# Antibody variants against 3-hydroxylacyl-ACP dehydratase

The target was a gammaproteobacterial 3-hydroxylacyl-ACP dehydratase.

Target sequence: MLKHNEICNLIPHTGDMCLLDTVESWDAKKIVCLSNTHKKKNHPLRNSKGLPMLSLMEYGAQAMAVHGCLLADKEGLIMKEGYLAALRDIQITKGWLSDIESELKISAERIYAEKGNMIYTINVYARGKKLISGRATVISRFINRETIS

Starting antibody Fv, each chain numbered sequentially: VH: EVQLQESGPSLVKPSQTLSLTCSVTGDSVTRGQQSWIRKFPGNKLEYMGYIMRVGITYYHPSLKSRISITRDTSKNQHYLQLSSVTTEDTATYYCANAGLKYWGEGTLVTVSA VL: DIVLTQSPATLSVTPGDSVSLSCRASQSIDKELHWYQQKSHESPRLLIKYASKLMSGIPSRFSGSGSGTDFTLSINSVETEDFGMYFCQQSMALPLTFGGGTKLEIK

In silico complex, binder last:
């Protein structure tokens, strides 16, 4: 089970933008993460009206990135950069994420991955209720340790 | 050419800590996962754990309270420590890397009074 | 834990025979299955990754197939140097696990 500091060391997001608290479980196809960072009043995605529910896709994207890094480590590859290229089939519960008091469970399941191009199904739950679902594409660049020297 | 070599004691007394060193040449211990595997009498293999490039460790749940995998990048070595050993820990111990493509020669460790 | 069951436990053959070794997983592991050979007094040698990818330097008489739960390692025309233990190993889920092995021996 990976802790918050370990997660933040795997992905490019730092400080308050590192949104995941723990990796509960993972295997070659799927990762499940937990987070309570949505409860923070200084959350970087918060606006004057609250924390938008769509912010959950950023939680999903970070779970994808962690999963990609965990799998790439077996091959000696390092993620240099990555960006969210597409969101598709988003279904979202009405309301504000800032009003959710319970812990978030973020599930990301790999559909496709080739040379840093990753597509996952994202589902985020609170207390067993699905808050958002969708499909995310991340374009990332992995490099071999040799090219870093 | 990547080469791995285990070293350490061949005999350890029960309740002591088993300490092994894996020396790596032709590759860096920071390139990727560095792993420890053991083979029991009777040819049963157990994946004990690994250390990731960034220093994060994974340990087999049955060993989690007793195992430590660490490394020294300046010496290009990684290490296995297994505390509170019993006769059930008698096995041949291997280090491996590159997704278990490269293996050390293995070292037999006997736990006996 | 994902259990890998290898069969048969022992396979006695004459050089020149063609053989198949089975590995069955207790749940789907897609193609996250790898094959190793271990001869007496030697370290394991990786033969095949991801069910069917033959590693560089491994003779073409070795091949692998399968996905999901049923996997096969095939040796076409066994050579005397092929006798020894064969293990499968899964990388789908932690803990990472090995099969119990198949001993390939001379008849």
């Amino acid at each position: 089970m990976l802790k918050h500091n370990e997660i933040c060391n795997l992905i490019p997001h730092t400080g308050d933008m590192c949104l995941l608290d723990t990796v509960e479980s993972w295997d070659a196809k799927k990762i499940v993460c937990l987070s309570n960072t949505h409860k923070k009043k200084n959350h970087p995605l918060r606006n004057s009206k609250g924390l938008p529910m769509l912010s959950l896709m950023e939680y999903g994207a970070q779970a994808m990135a962690v999963h990609g890094c965990l799998l790439a480590d077996k091959e000696g590859l390092i993620m240099k950069e990555g960006y969210l290229a597409a969101l598709r089939d988003i279904q979202i519960t009405k309301g504000w994420l800032s009003d959710i008091e319970s812990e978030l469970k973020i599930s990301a399941e790999r559909i496709y991955a080739e040379k840093g191009n990753m597509i996952y199904t994202i589902n985020v739950y609170a207390r067993g209720k699905k808050l958002i679902s969708g499909r995310a594409t991340v374009i990332s660049r992995f490099i071999n340790r040799e090219t870093i020297s | 050419e990547v080469q791995l070599q285990e070293s350490g004691p061949s005999l350890v007394k029960p309740s002591q800590t088993l300490s092994l060193t894996c020396s790596v040449t032709g590759d860096s211990v920071t390139r990727g996962q560095q792993s420890w595997i053991r083979k029991f009498p009777g040819n049963k293999l157990e994946y004990m754990g690994y250390i990731m490039r960034v220093g994060i460790t994974y340990y087999h749940p049955s060993l989690k309270s007793r195992i430590s995998i660490t490394r020294d990048t300046s010496k290009n070595q990684h290490y296995l420590q297994l505390s509170s050993v019993t006769t059930e820990d008698t096995a041949t111990y291997y280090c491996a890397n590159a997704g278990l493509k490269y293996w050390g020669e293995g070292t037999l460790v006997t736990v006996s009074a | 834990d994902i259990v890998l069951t290898q069969s048969p436990a022992t396979l006695s053959v004459t050089p020149g025979d063609s053989v198949s070794l089975s590995c069955r997983a207790s749940q789907s592991i897609d193609k996250e299955l790898h094959w190793y050979q271990q001869k007496s007094h030697e370290s394991p040698r990786l033969l095949i990754k991801y069910a069917s990818k033959l590693m560089s330097g491994i003779p073409s008489r070795f091949s692998g197939s399968g996905s999901g739960t049923d996997f096969t390692l095939s040796i076409n025309s066994v050579e005397t140097e092929d006798f020894g233990m064969y293990f499968c190993q899964q990388s789908m889920a932690l803990p990472l696990t090995f099969g119990g092995g198949t001993k390939l021996e001379i008849k």

All structures and binding outcomes here are computed predictions, and experiments might show otherwise.

## 1. Heavy-chain 31 and 56

The first variant had lysine in place of heavy-chain Arg31, which lay against target Arg145 and salt-bridged Glu146, and leucine in place of heavy-chain Ile56, which touched target Leu2, Glu6 and Leu10. It scored far below the starting design, which remained the lead. No reliable binding pose emerged, leaving the cause unclear.

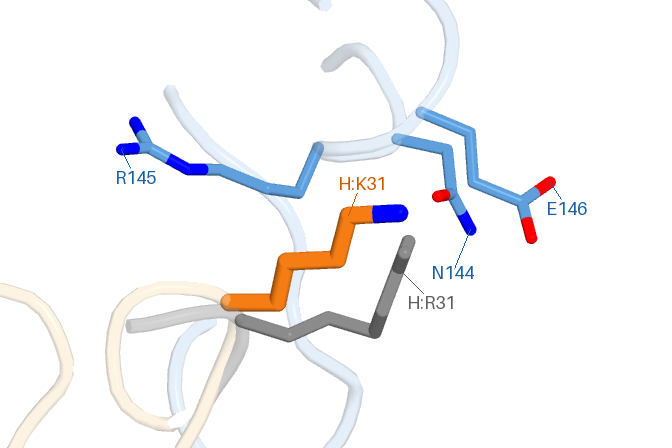
Lysine in place of heavy-chain Arg31, overlaid on the earlier pose near target Asn144, Arg145 and Glu146 (old side chain gray, new orange, target blue). Dashes in these pictures mark polar contacts in a single prediction; only those that persist from model to model count as bonds in the text.

## 2. Heavy-chain 54

Threonine went in place of heavy-chain Val54, a CDR-H2 residue resting on target Leu10. This variant was predicted to bind more tightly and became the current lead. Thr54 only grazed target Asn9 and Leu10. Threonine keeps valine's shape but adds a hydroxyl, which may suit this partly polar helix surface.

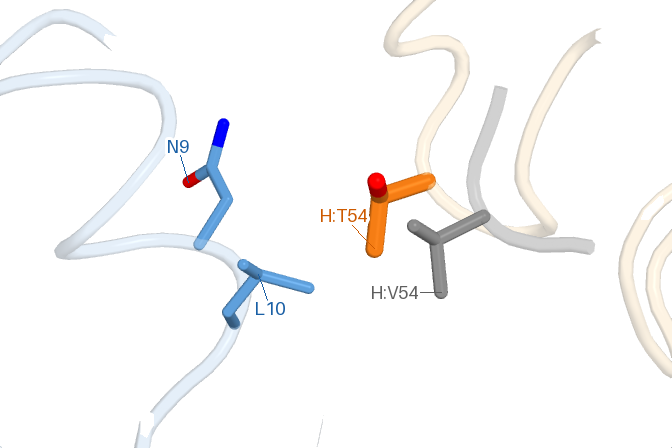
Threonine in place of heavy-chain Val54, near target Asn9 and Leu10.

## 3. Heavy-chain 54 and 101

This variant carried glutamine in place of heavy-chain Thr54, beside target Asn9 and Leu10, and glycine in place of heavy-chain Lys101, which had no lasting target contact. The pair was predicted to be tolerated, without displacing the lead. Gln54 rested on Leu10. Heavy-chain Leu100 and light-chain Tyr50 gained packing against target Gly76 and Glu75, respectively, perhaps offsetting a lost backbone hydrogen bond between heavy-chain Gln33 and target Asp73.

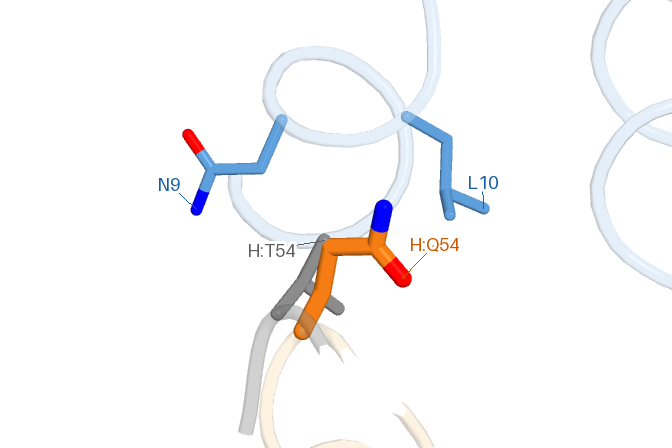
Glutamine in place of heavy-chain Thr54, near target Asn9 and Leu10.

## 4. Heavy-chain 54

Next came methionine in place of heavy-chain Thr54, with its light touch on target Asn9 and Leu10. The change was expected to reduce affinity sharply and was dropped. Met54 pressed against both residues, so more contact was no benefit. Since similarly long glutamine had been tolerated, lost polarity seemed a likelier cause than size.

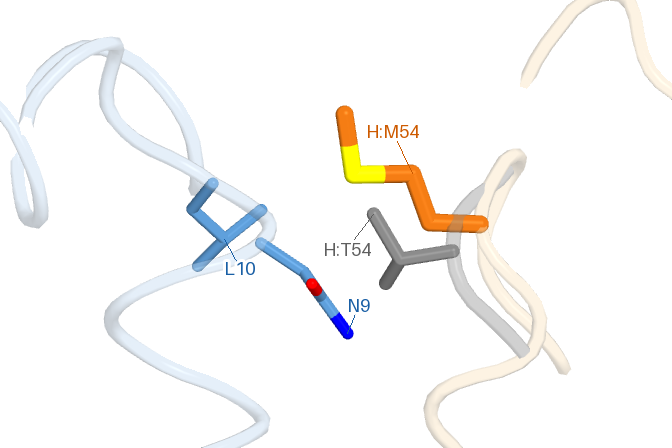
Methionine in place of heavy-chain Thr54, near target Asn9 and Leu10.

## 5. Heavy-chain 27 and 53

Glutamine went in place of heavy-chain Asp27, which had no stable target contact, and asparagine in place of heavy-chain Arg53, which held target Asp73 through a salt bridge and a backbone hydrogen bond. The variant underperformed the current lead in silico and was set aside. Gln27 brushed target Ile148, while Asn53 only skimmed Asp73 and Ile78. Losing the charge pair was a plausible cause.

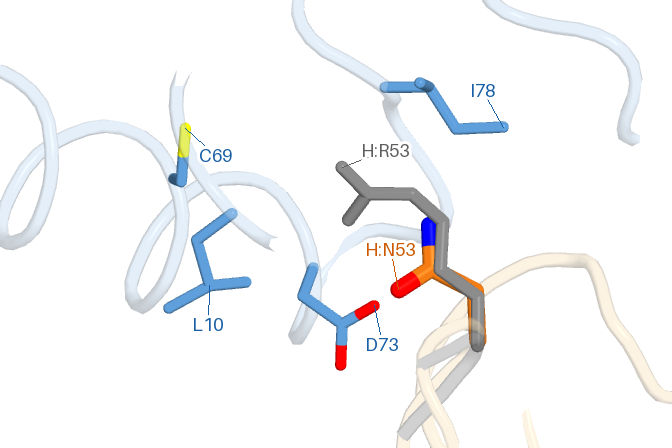
Asparagine in place of heavy-chain Arg53, near target Leu10, Cys69, Asp73 and Ile78.

## 6. Heavy-chain 27

The sole change was alanine in place of heavy-chain Asp27, a CDR-H1 residue not engaging the target. Predicted binding was essentially unchanged, and the lead stood. Ala27 formed no lasting contact either. The aspartate seemed dispensable, pointing toward position 53 in the previous variant, although Gln27 was never tested alone.

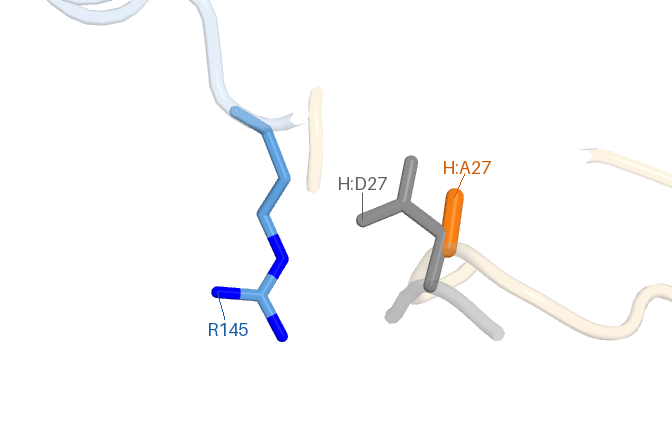
Alanine in place of heavy-chain Asp27, shown with target Arg145.

## 7. Heavy-chain 53 and light-chain 94

This variant had serine in place of heavy-chain Arg53, the partner of target Asp73, and isoleucine in place of light-chain Leu94, which lay on target Trp26. It was predicted to bind far more weakly and was discarded. Ile94 still met Trp26, and Ser53 hydrogen-bonded to target Asp73 and Arg145. These neutral bonds may have been poor substitutes for the salt bridge, though neither change was isolated.

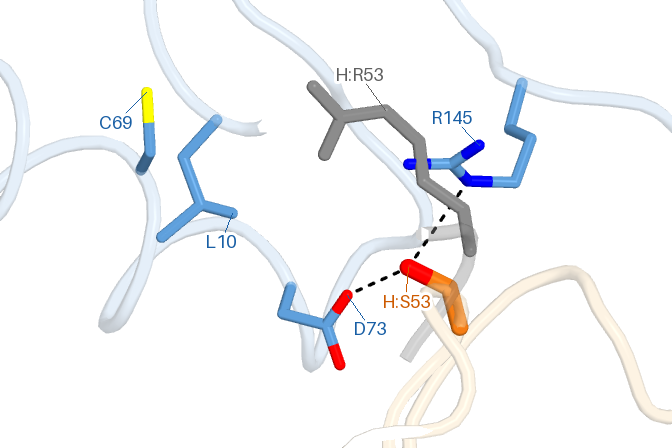
Serine in place of heavy-chain Arg53, near target Leu10, Cys69, Asp73 and Arg145.

## 8. Heavy-chain 53 and light-chain 32

Tyrosine went in place of heavy-chain Arg53, paired with target Asp73, and proline in place of light-chain Glu32, which touched target Ala28 and salt-bridged Lys74. The combination was predicted to be severely damaging and was not kept. The complex could not be modelled with confidence, possibly because both changes removed charges complementary to the target.

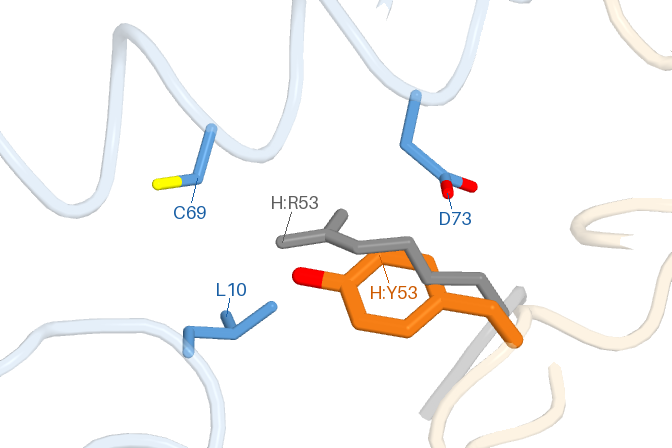
Tyrosine in place of heavy-chain Arg53, overlaid on the earlier pose near target Leu10, Cys69 and Asp73.

## 9. Heavy-chain 32 and light-chain 49

The changes were asparagine in place of heavy-chain Gly32, which grazed target Asp73, and methionine in place of light-chain Lys49, a framework residue salt-bridged to target Glu75. The variant scored below the current lead, which was retained. Met49 hardly reached Glu75, Asn32 brushed target Asp73 through Gly76 and Arg145, and heavy-chain Gln33 lost a backbone hydrogen bond to Asp73. Either the missing charge or crowding at position 32 could have contributed.

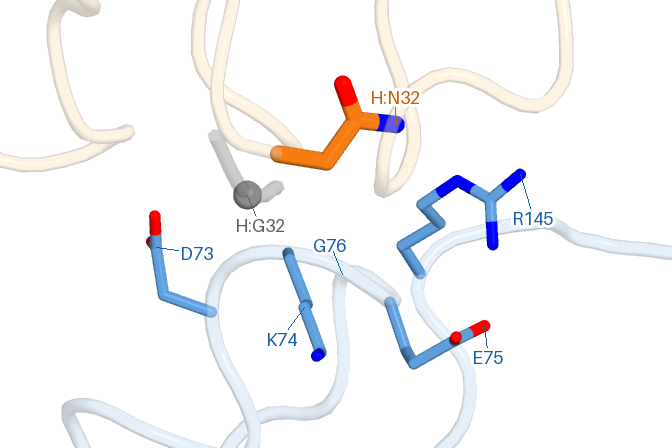
Asparagine in place of heavy-chain Gly32, near target Asp73, Lys74, Glu75, Gly76 and Arg145.

## 10. Heavy-chain 33 and 54

Glycine went in place of heavy-chain Gln33, which hydrogen-bonded to target Asp73 and lay against it and Lys74. Alongside came aspartate in place of heavy-chain Thr54, near target Asn9 and Leu10. A large drop in affinity was expected, and neither change was kept. Gly33 retained some hydrogen bonding but lost the packing, while Asp54 set a charge against hydrophobic Leu10. Either could have been costly.

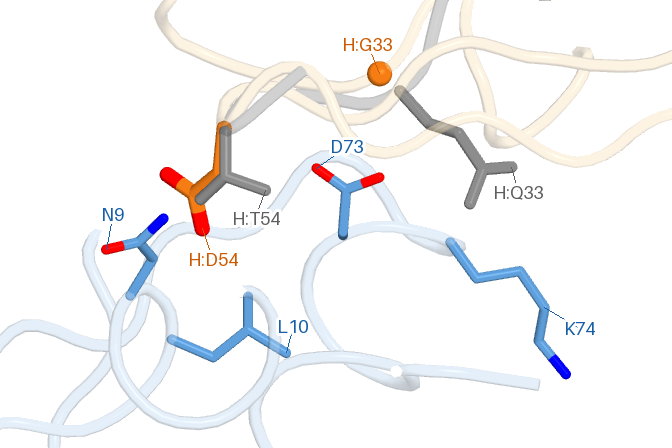
Glycine in place of heavy-chain Gln33 and aspartate in place of heavy-chain Thr54, near target Asn9, Leu10, Asp73 and Lys74.

## 11. Light-chain 52 and 94

This variant had asparagine in place of light-chain Ser52, which made no lasting target contact, and glutamate in place of light-chain Leu94, on target Trp26. It outperformed the current lead in silico and succeeded it. Asn52 stayed unengaged, Glu94 only brushed Trp26, and heavy-chain Ile56 stopped packing against target Leu10. The contacts did not explain the gain.

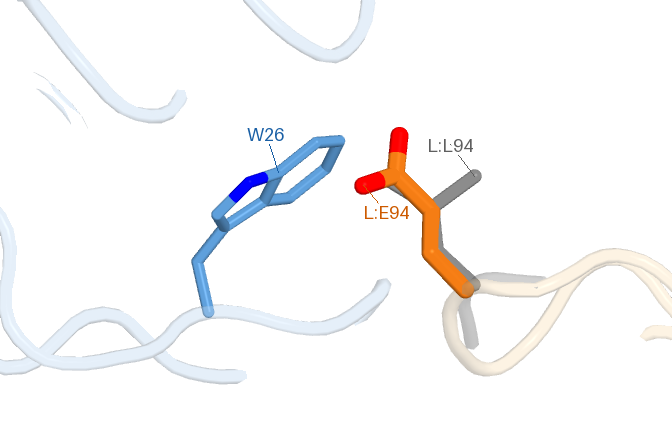
Glutamate in place of light-chain Leu94, near target Trp26.

## 12. Heavy-chain 50 and 98

Valine went in place of heavy-chain Tyr50, which grazed target Trp26, and leucine in place of heavy-chain Ala98, a CDR-H3 residue against target Arg145. Much weaker binding was predicted, so the lead stood. Val50 lost touch with the target, while Leu98 met Gly76 and Arg145. Heavy-chain Arg53 gained contact with target Ile78, and heavy-chain Gln33 lost a backbone hydrogen bond to Asp73. Removing a ring and adding bulk nearby may have unsettled the loops.

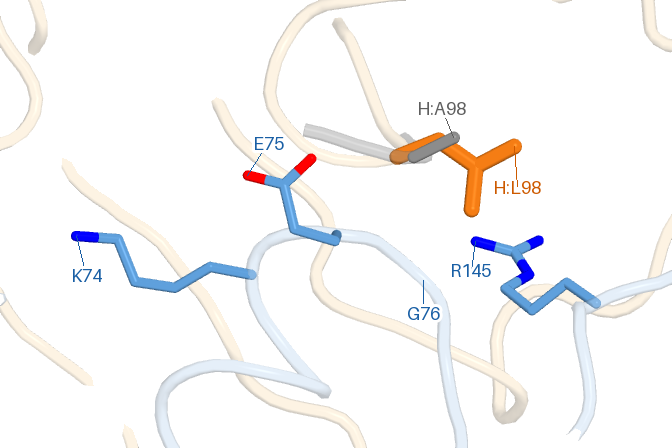
Leucine in place of heavy-chain Ala98, near target Lys74, Glu75, Gly76 and Arg145.

## 13. Heavy-chain 54 and light-chain 94

Next were asparagine in place of heavy-chain Thr54, which skimmed target Asn9 and Leu10, and glycine in place of light-chain Glu94, which skimmed target Trp26. The variant scored far below the current lead and was dropped. Asn54 lightly touched target Glu6, Asn9 and Leu10, and Gly94 lost Trp26. Heavy-chain Arg31, Arg53 and Ile56 gained contacts, leaving the decline unexplained, though glycine might have loosened CDR-L3.

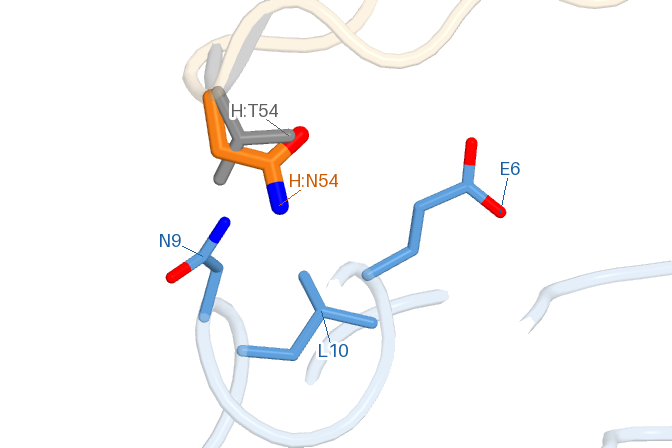
Asparagine in place of heavy-chain Thr54, near target Glu6, Asn9 and Leu10.

## 14. Light-chain 92

Phenylalanine went in place of light-chain Met92, which lay against target Lys29 and shared a backbone hydrogen bond with Ala28. The change was predicted to be tolerated but was not adopted. Phe92 kept that bond and spread across target Asp27, Ala28 and Lys29, suggesting that backbone placement mattered more than extra packing.

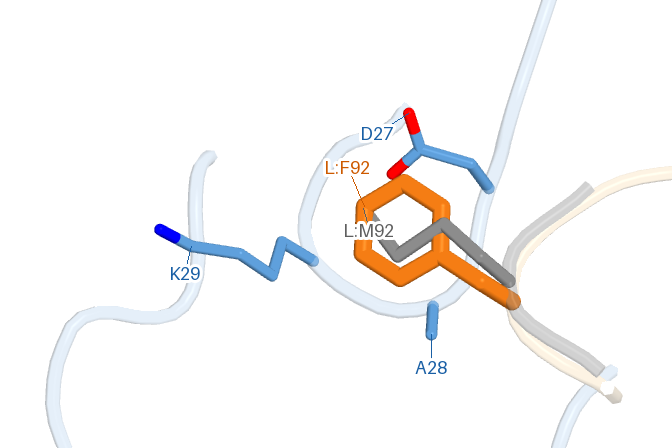
Phenylalanine in place of light-chain Met92, near target Asp27, Ala28 and Lys29.

## 15. Light-chain 31 and 93

This variant had asparagine in place of light-chain Lys31, which lacked stable target contact, and serine in place of light-chain Ala93, which grazed target Asp27. It scored level with the current lead, which stayed. Asn31 remained unengaged, and heavy-chain Ala98 lost its packing on target Arg145. Ser93 still only grazed Asp27, perhaps being too short to grip it.

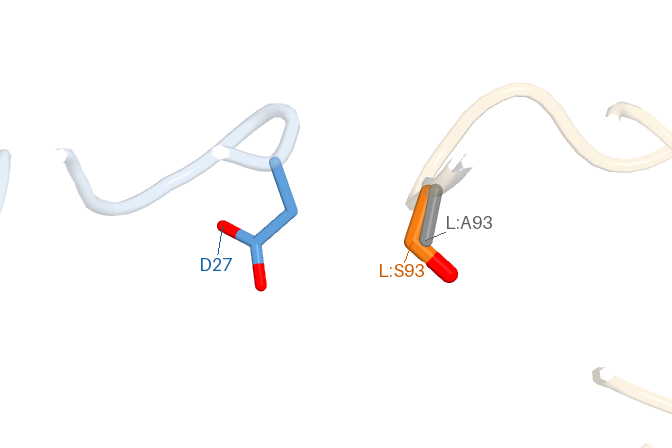
Serine in place of light-chain Ala93, near target Asp27.

## 16. Heavy-chain 98 and light-chain 93

Proline went in place of heavy-chain Ala98, against target Arg145, and arginine in place of light-chain Ala93, at the edge of target Asp27. The pair was expected to enhance affinity and became the current lead. Pro98 settled against target Glu75 and Gly76, Arg93 salt-bridged Asp27, and heavy-chain Arg31 stopped packing on Arg145. The added charge pair, a stiffer CDR-H3, or both may have helped.

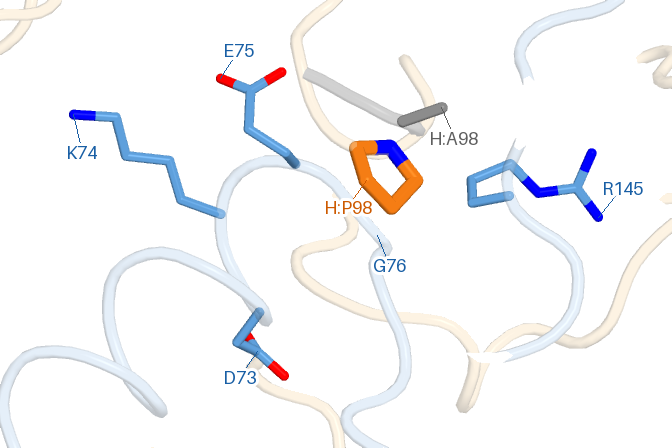
Proline in place of heavy-chain Ala98, near target Asp73, Lys74, Glu75, Gly76 and Arg145.

## The resulting design

Variant 16 was the best overall, with a confidently modelled interface and predicted binding far above the start. It carried heavy-chain Thr54 and Pro98 and light-chain Asn52, Arg93 and Glu94.

Final sequence: VH: EVQLQESGPSLVKPSQTLSLTCSVTGDSVTRGQQSWIRKFPGNKLEYMGYIMRTGITYYHPSLKSRISITRDTSKNQHYLQLSSVTTEDTATYYCANPGLKYWGEGTLVTVSA VL: DIVLTQSPATLSVTPGDSVSLSCRASQSIDKELHWYQQKSHESPRLLIKYANKLMSGIPSRFSGSGSGTDFTLSINSVETEDFGMYFCQQSMREPLTFGGGTKLEIK

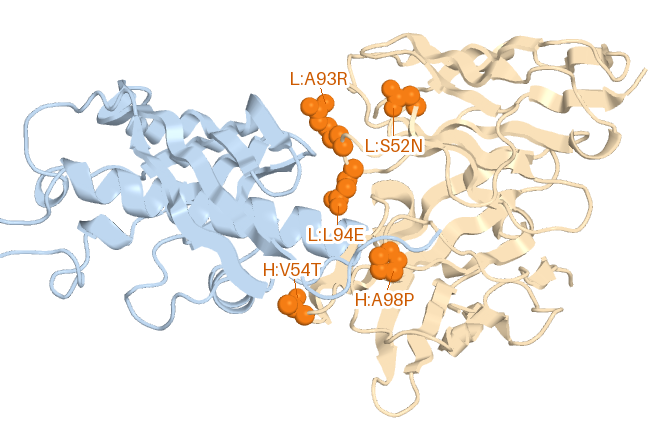
The final complex, with the target pale blue, the antibody pale orange and side chains differing from the start as orange spheres.

## What the predictions favored

The predictions favored complementary charges around target Asp73 to Glu75. Heavy-chain Arg53 paired with Asp73 and light-chain Lys49 with Glu75, which light-chain Tyr50 also hydrogen-bonded. Heavy-chain Gln33 and Gly99 made backbone bonds to Asp73 and Lys74, respectively, and heavy-chain Met52 supplied hydrophobic packing on Leu70.

At target Asp27 to Lys29, the favored design set light-chain Arg93 against Asp27 and light-chain Asp30 against Lys29. Light-chain 92 bonded to the Ala28 backbone and accepted methionine or phenylalanine.

Heavy-chain 54 did best with small, polar threonine, the only gain traced to a single change, and poorly with methionine. Heavy-chain Pro98 and light-chain Glu94 were favored only within pairs.

The predictions argued against removing the charge at heavy-chain 53 or light-chain 32 or 49, and against glycine at heavy-chain 33 or light-chain 94, although each was tested alongside another change. Extra contact alone was no guide to tighter predicted binding.